Design review of a minibinder against a Stramenopiles MORN repeat protein

The target was a MORN repeat-containing protein from Stramenopiles. Its binding site lay mostly on beta strands, with many aromatic side chains and several charged ones. All structures and binding outcomes described here were computed, and none was measured.

Target sequence: MGKSKKEPEPEIEPEVEPEPEPEPEPEPVLQRGTGTFTFSDGSTYVGEWSELSPSPKIKSGQGTFKSGPESYTGTWENDMMNGQGTQTFATGATYTGSFENNLYSGEGIYTWPDKCTYEGGWKDSKMHGFGVYKDGEGVEFKGQFFNGKYNNGRAFVSLR

Starting binder, 63 residues: MTIEIDVKEFFKKLGITEEDLSIEAKRAESSLVPVPGEILMLRKILRKMGFDPEKWYELMKKQ

The two are predicted to dock like this:
Amino acid sequence: MGKSKKEPEPEIEPEVEPEPEPEPEPEPVLQRGTGTFTFSDGSTYVGEWSELSPSPKIKSGQGTFKSGPESYTGTWENDMMNGQGTQTFATGATYTGSFENNLYSGEGIYTWPDKCTYEGGWKDSKMHGFGVYKDGEGVEFKGQFFNGKYNNGRAFVSLR
Amino acid sequence: MTIEIDVKEFFKKLGITEEDLSIEAKRAESSLVPVPGEILMLRKILRKMGFDPEKWYELMKKQ
């Protein structure tokens, strides 16, 4: 028995290896999860997130953001309030309804600190379309709102 | 008893202008969503009348 059971492999003519292709950039990986996040200003987020690597996590899905006395609970998309949610302000004002890219849109109810309300259509965070404003003194303002103005509407005053 | 007010015609009869309504909107403290000036002005007028139907009826006749 000669040497090693390995024969030297015949030398193959060196293949002219093309220049190495640039390393492919890593493919983006979409991940989702839930978590609790505290930001440097003390605000917090508790809820669903997504991450399209190498970009950082963004709010996506159901979640609650709090900053001092202010909060939003509802649906998020691309770090923006989007879908159904409730926003609460330090003044005691609230909005419950549809959001589109951080703006009130579609149908929603806004309650002022003095407990007056508007329920109706919204566009770009302004009253728009059919709606009803109610005050605490029995007056209802019904009708069409446009760009936050009350056009062609009727007020209904309840007397006791 | 419920009184129905055509807000645009009511303000027209009283000589209340868009500028008057804008001033009312600017004077009001509001959160991120301002109350329309038309609503603020009408509430102001109704408060002065005490939601009295007779005063309301007389006011609508004063044109």

In the starting model, the binder's first strand paired through backbone hydrogen bonds with target Ala155, Val157 and Leu159. A binder loop carrying Val33, Val35 and Pro36 lay across the aromatic surface. The binder's third helix set Ile39 and Leu42 against target Phe141, while its Arg43 and Arg47 reached acidic target loops. This sequence served as the first working design, meaning the best so far, on which the next mutations were made.

The first design carried Leu42Glu, in the third helix. By the model's reckoning, it was a far weaker binder than the working design. Leu42 had rested against target Phe141, and with glutamate there the binder could not be placed reliably. The likely cause was the cost of stripping water from a carboxylate beside a nonpolar ring. Leucine was kept.

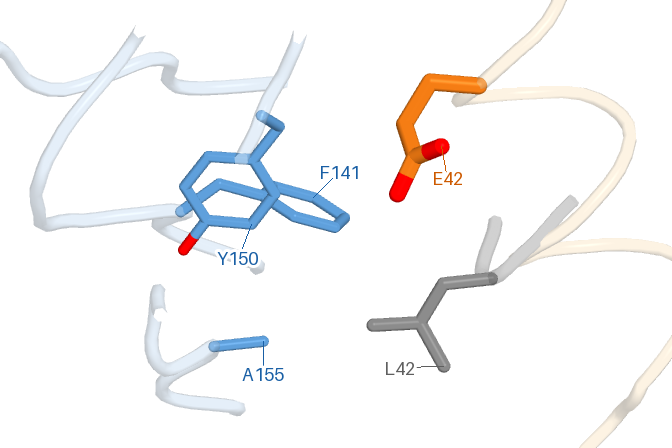
Leu42Glu laid onto the earlier design's pose near target Phe141, Tyr150 and Ala155, with the old side chain gray, the new one orange and target residues blue. In every panel, a dashed line is a polar contact in that particular model; the text goes by what most predictions agree on, which may be fewer bonds.

Pro36Trp/Pro53Ala changed the loop and the fourth helix, and predicted binding moved upward. Pro36 had touched target Met127, Phe145 and Tyr150. Tryptophan kept Met127, exchanged the two rings for Gly148 and Lys149, and hydrogen-bonded to the Gly148 backbone. Ala53 stayed against target Leu159 and added a backbone hydrogen bond with Arg160, plausibly because alanine has the amide hydrogen that proline lacks. Either mutation could have supplied the gain, and both entered the working design.

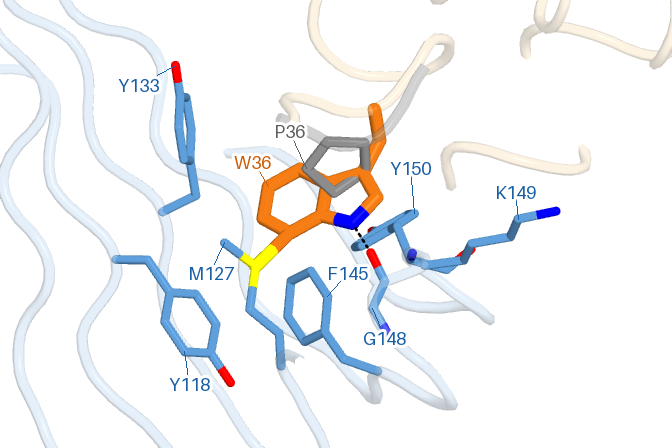
Pro36Trp with target Met127, Phe145, Gly148, Lys149 and Tyr150.

After Val33Arg, in the loop, the binder was predicted to bind far more loosely. Valine had nestled among target Tyr110, Trp112 and Trp122, with its backbone hydrogen-bonded to Trp112. Arginine only grazed Trp112 and Met127, and binder Val35 also lost its hold on Trp112. The long, charged side chain apparently gave up the aromatic cluster without finding a partner in exchange, and it was dropped.

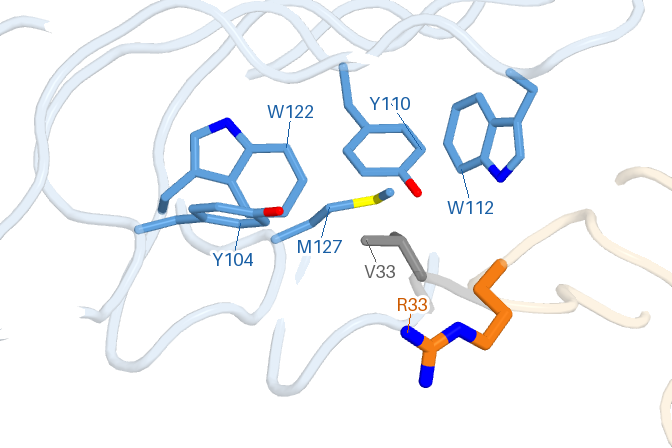
Val33Arg with target Tyr110, Trp112, Trp122 and Met127.

Checked in silico, Glu38Lys/Leu46Phe in the third helix looked like a large downgrade. Glu38 had lain against target Tyr150, whereas lysine made no lasting contact. Phe46 kept leucine's contact with target Val157 and added Leu159, but binder Val33 lost its packing on Tyr110 and its hydrogen bond to Trp112. The charge reversal, the bulkier ring or both may have shifted how the binder sat. Neither was kept.

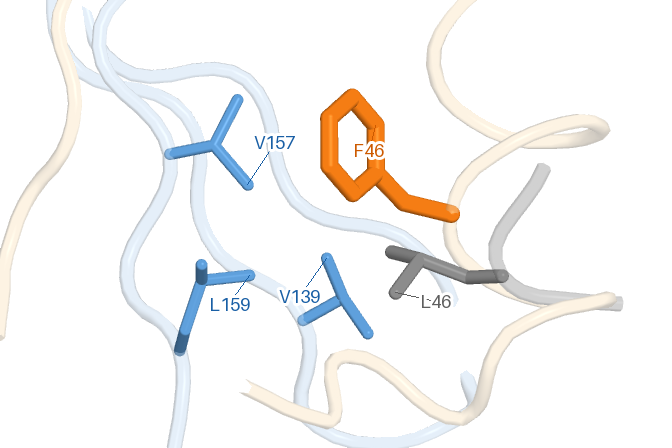
Leu46Phe with target Val139, Val157 and Leu159.

Leu42Glu was then made on the background containing Trp36 and Ala53, and the model judged it a far weaker binder than the working design. As before, exchanging the leucine that touched target Phe141 left no dependable bound arrangement. The changes elsewhere evidently did not compensate for a charge at this position, so Leu42 stayed.

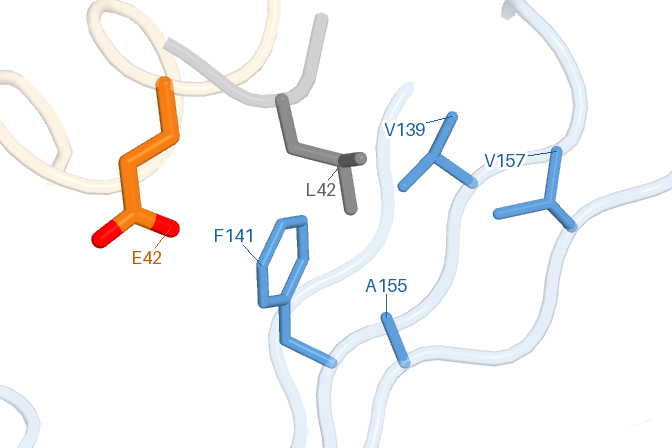
Leu42Glu laid onto the earlier design's pose near target Val139, Phe141, Ala155 and Val157.

For Ile39Met/Arg47Lys, both in the third helix, the predicted direction was sharply downward. Methionine touched target Tyr133 and Phe141 just as isoleucine had. Lysine remained against target Glu137 but lost arginine's salt bridge, and the backbone hydrogen bond from binder Val33 to target Trp112 disappeared. Lysine's shorter reach may have mattered, though the two mutations were not separated. The working design was unchanged.

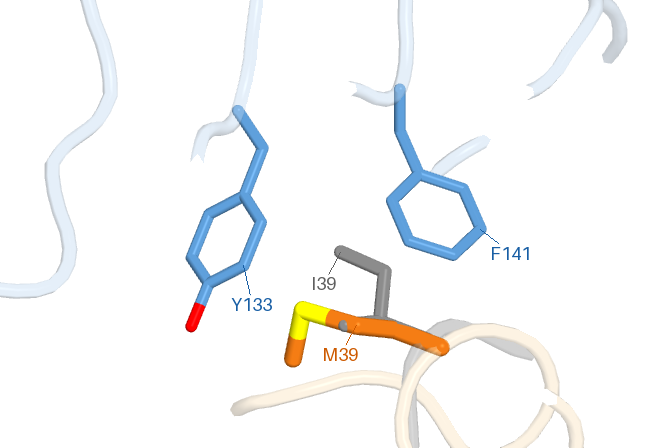
Ile39Met with target Tyr133 and Phe141.

With Glu38Arg alone, the binder was expected to bind more loosely. Glutamate's packing against target Tyr150 gave way to glancing contacts with Phe141, Tyr150 and Asn151, and binder Val33 lost contact with target Trp122. Arginine can stack well on aromatic rings, but it seemed not to find that geometry here. Glu38 was retained.

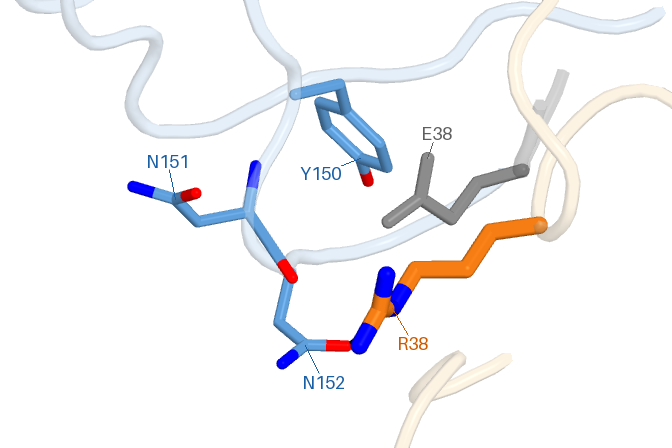
Glu38Arg with target Tyr150, Asn151 and Asn152.

Thr2Tyr/Trp56Phe, in the first strand and fourth helix, came out of the computation as a downgrade. Thr2 had only brushed the target strand, while tyrosine packed against its Phe156 and Ser158. Phe56 preserved tryptophan's contact with target Leu159. Binder Lys8 lost a hydrogen bond to the backbone of target Asn151, but the contacts offered no clear explanation overall. The pair was set aside.

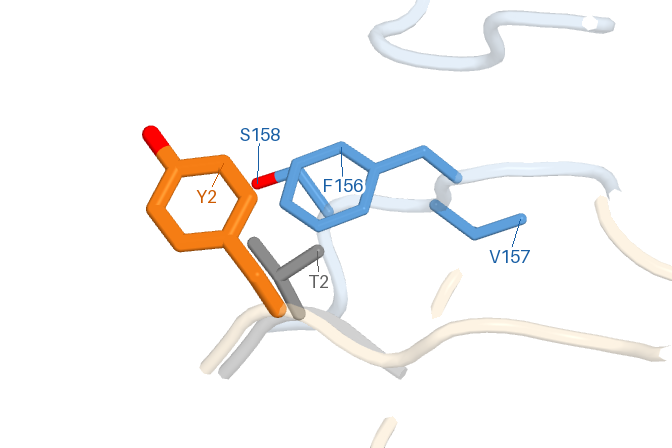
Thr2Tyr with target Phe156, Val157 and Ser158.

Trp36Pro/Trp56Leu restored the loop's proline and put a smaller side chain in the fourth helix. The model rated this variant a stronger binder than the working design. Pro36 gave up the hydrogen bond to target Gly148 but regained Phe145 and Tyr150, and Leu56 still touched target Leu159. Binder Thr2 gained a hydrogen bond to target Ser158 and binder Leu46 regained Val139, although Ala53 lost its backbone bond with target Arg160.

Both mutations were carried forward. The working design now differed from the start only by Pro53Ala/Trp56Leu, so tryptophan at position 36 was not needed for a predicted improvement.

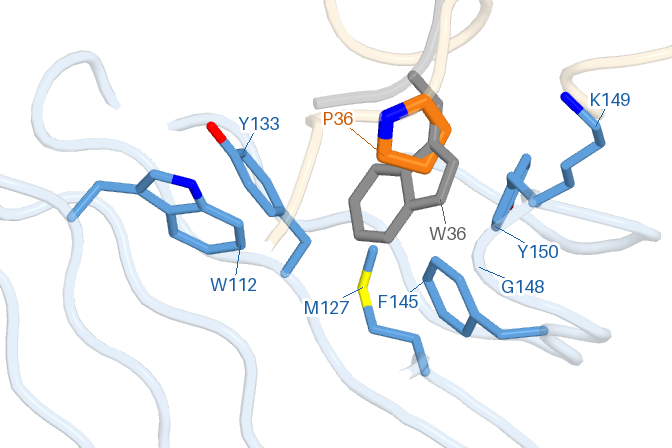
Trp36Pro with target Met127, Phe145, Gly148, Lys149 and Tyr150.

Thr2Leu/Glu38Leu, in the first strand and third helix, sent predicted binding steeply downward. Leu2 kept the contacts with target Phe156 and Val157, but the hydrogen bond to Ser158 was gone along with threonine's hydroxyl. Leu38 lay against target Tyr150 as glutamate had. Some contacts were even gained elsewhere, so the contact changes did not readily account for a loss this large. Both polar residues stayed.

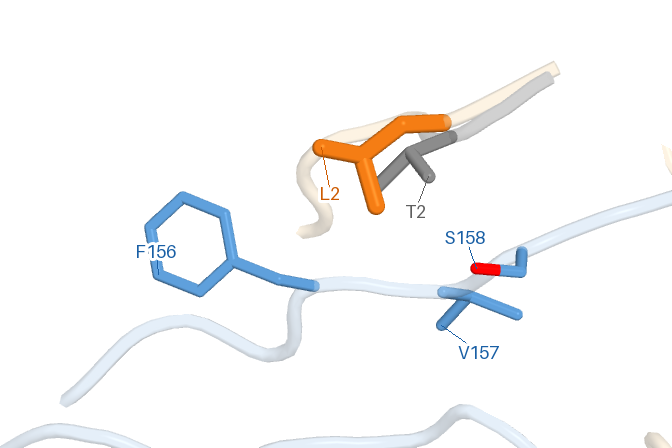
Thr2Leu with target Phe156, Val157 and Ser158.

After Val35Gly/Glu38Leu, in the loop and third helix, binding was predicted to be much looser. Val35 had bridged target Trp112 and Tyr133, and Glu38 had touched Tyr150, but the variant yielded no trustworthy complex. Glycine would remove that hydrophobic bridge and make the loop more flexible. However, Glu38Leu had also been part of the preceding design, so the loss could not be assigned to glycine alone. Neither mutation was adopted.

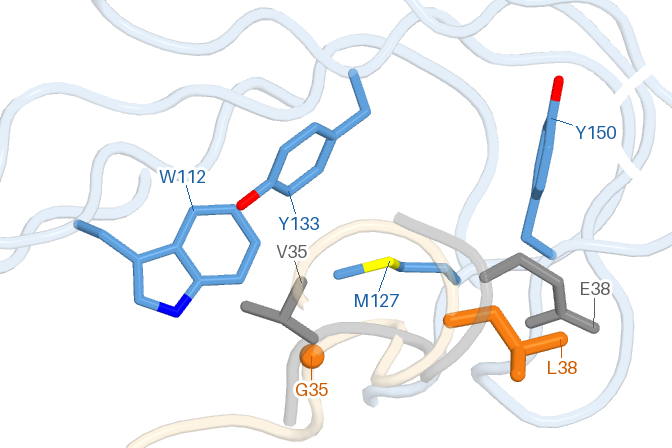
Val35Gly/Glu38Leu with target Trp112, Met127, Tyr133 and Tyr150.

When modelled, Pro36Tyr/Arg47Lys looked like a severe downgrade. The pair replaced the loop proline that sat against target Met127, Phe145, Lys149 and Tyr150, along with the helix arginine paired with Glu137. The binder's position became too uncertain to read new contacts. Position 36 had earlier accommodated tryptophan, so size alone seemed an unlikely cause. Arg47Lys had now appeared in two poorly ranked pairs, which made it a suspect without isolating it. The working design stood.

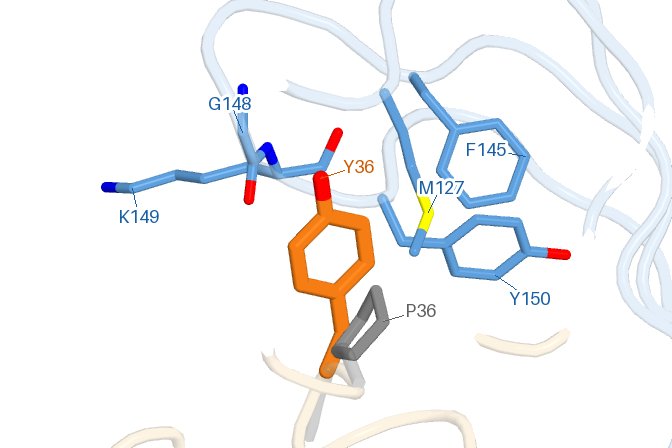
Pro36Tyr with target Met127, Phe145, Lys149 and Tyr150.

Leu32Gly removed a side chain from the loop, and by the model's estimate it gave a stronger binder than the working design. Leucine had made only marginal contact with target Phe89 and Tyr104, and glycine merely skimmed Tyr110. Its neighbour Val33, however, gained a backbone hydrogen bond to target Tyr110. Glycine's conformational freedom may have let the loop settle into that bond at little cost in packing. This became the working design.

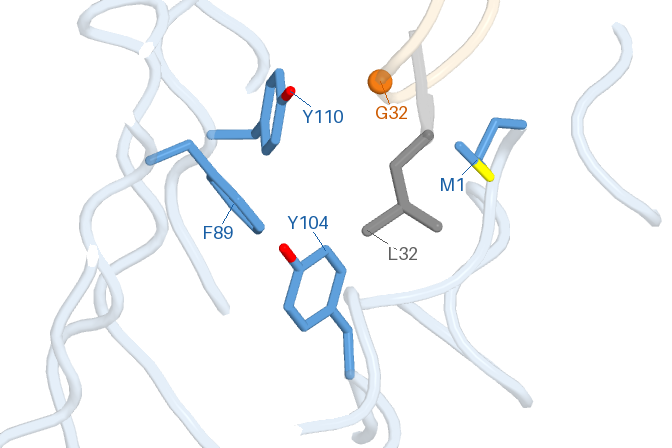
Leu32Gly with target Phe89, Tyr104 and Tyr110.

Val33Lys/Ile39Met, in the loop and third helix, moved predicted binding in no clear direction. Lysine gave up valine's backbone hydrogen bonds and its packing against target Tyr110 and Trp122. It lay along Trp112 and Cys116 instead, forming a salt bridge with Asp114 and a hydrogen bond to Tyr133. Met39 kept isoleucine's aromatic contacts and added target Tyr150, while binder Arg43 left target Asp135 and Tyr133 for Asp114.

The new interactions may have balanced those lost. Unlike arginine earlier, lysine found polar partners, which suggested that position 33 could tolerate a charge if it was satisfied. With no clear gain, the pair was not carried forward.

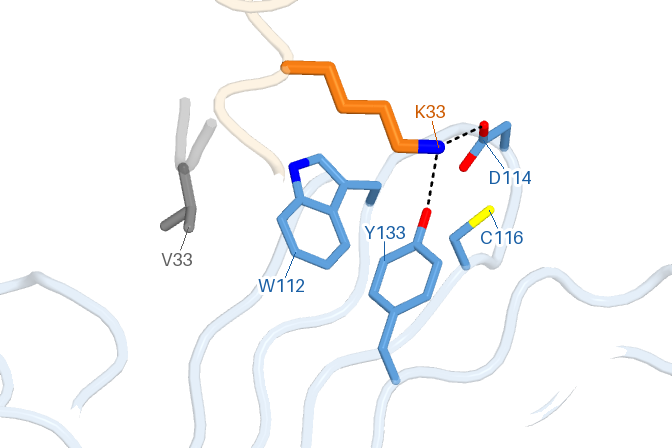
Val33Lys with target Trp112, Asp114, Cys116 and Tyr133, the old binder laid onto the new pose.

Following Arg47Val, in the third helix, the binder was expected to hold less tightly. Arginine had both packed against target Glu137 and formed a salt bridge with it, whereas the short, uncharged valine had no consistent partner. Binder Arg43 also lost its hydrogen bond to target Tyr133. As a single mutation, this gave the most direct evidence for the value of Arg47, probably through its charge pairing, and arginine was kept.

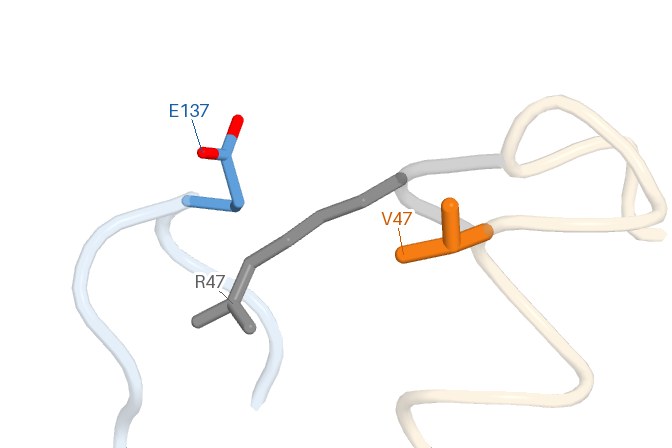
Arg47Val with target Glu137.

An in silico check of Ile3Glu/Leu42Gln, in the first strand and third helix, indicated a large downgrade. Ile3 had paired its backbone with target Val157 and laid its side chain on Leu159, while Leu42 had covered Phe141. No credible placement emerged for the variant. Both mutations put polar groups against nonpolar surface, and the outcome was consistent with Leu42Glu, although either could have been responsible. Both were discarded.

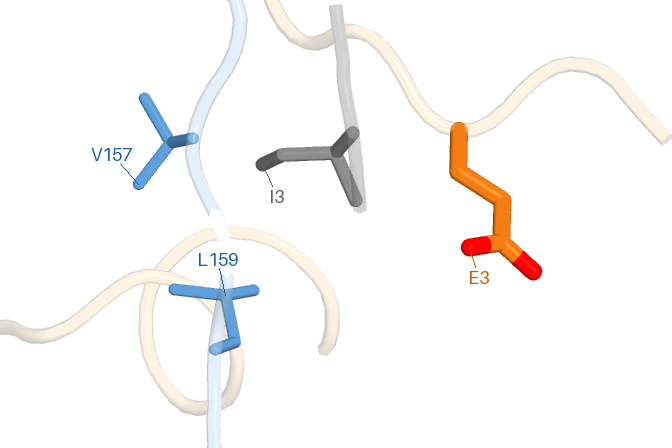
Ile3Glu laid onto the earlier design's pose near target Val157 and Leu159.

The best design overall carried Leu32Gly/Pro53Ala/Trp56Leu relative to the start. It was predicted to bind far better than the starting sequence, and its interface was modelled with confidence.

Final binder: MTIEIDVKEFFKKLGITEEDLSIEAKRAESSGVPVPGEILMLRKILRKMGFDAEKLYELMKKQ

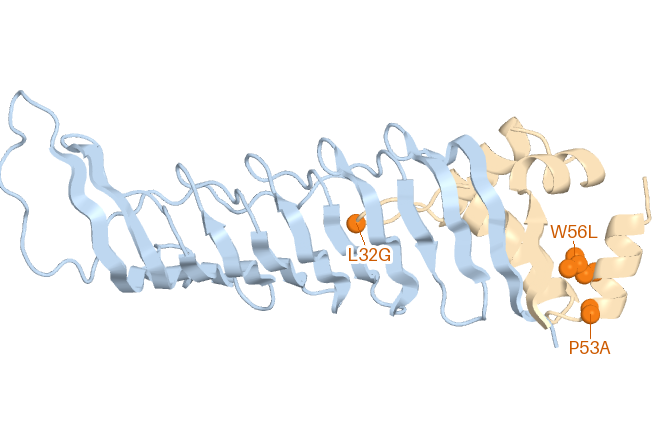
The whole final complex, with the target pale blue, the binder pale orange and the side chains that differ from the start as orange spheres.

Taken together, the predictions favored a binder that paired its first strand with target residues 155 to 159 and covered the adjoining aromatic surface with compact hydrophobic side chains. On the binder strand, the preferred arrangement had a small hydroxyl-bearing Thr2 by target Ser158, a nonpolar Ile3 on Leu159, and acidic Glu4 and Asp6, neither of them varied, beside Arg154. In the loop, it had a flexible Gly32, with Val33, Val35 and Pro36 on the target's rings. The third helix did best with aliphatic Ile39, Leu42 and Leu46, with Glu38 against target Tyr150, and with long, basic Arg43 and Arg47 reaching target Asp135 and Glu137. Nonpolar Phe51, Ala53 and Leu56 of the binder gathered around target Leu159.

The clearest predicted liabilities, each shown by a single mutation, were glutamate at binder position 42, arginine at 33 or 38, and valine in place of Arg47. Paired mutations gave less certain warnings against polar replacements for Ile3 and Leu42, glycine at 35, tyrosine at 36, larger side chains at 2 or 46, lysine or leucine at 38, and lysine at 47. In general, the predictions favored keeping the contact with target Phe141 nonpolar and introducing a charge only where the target offered it a partner.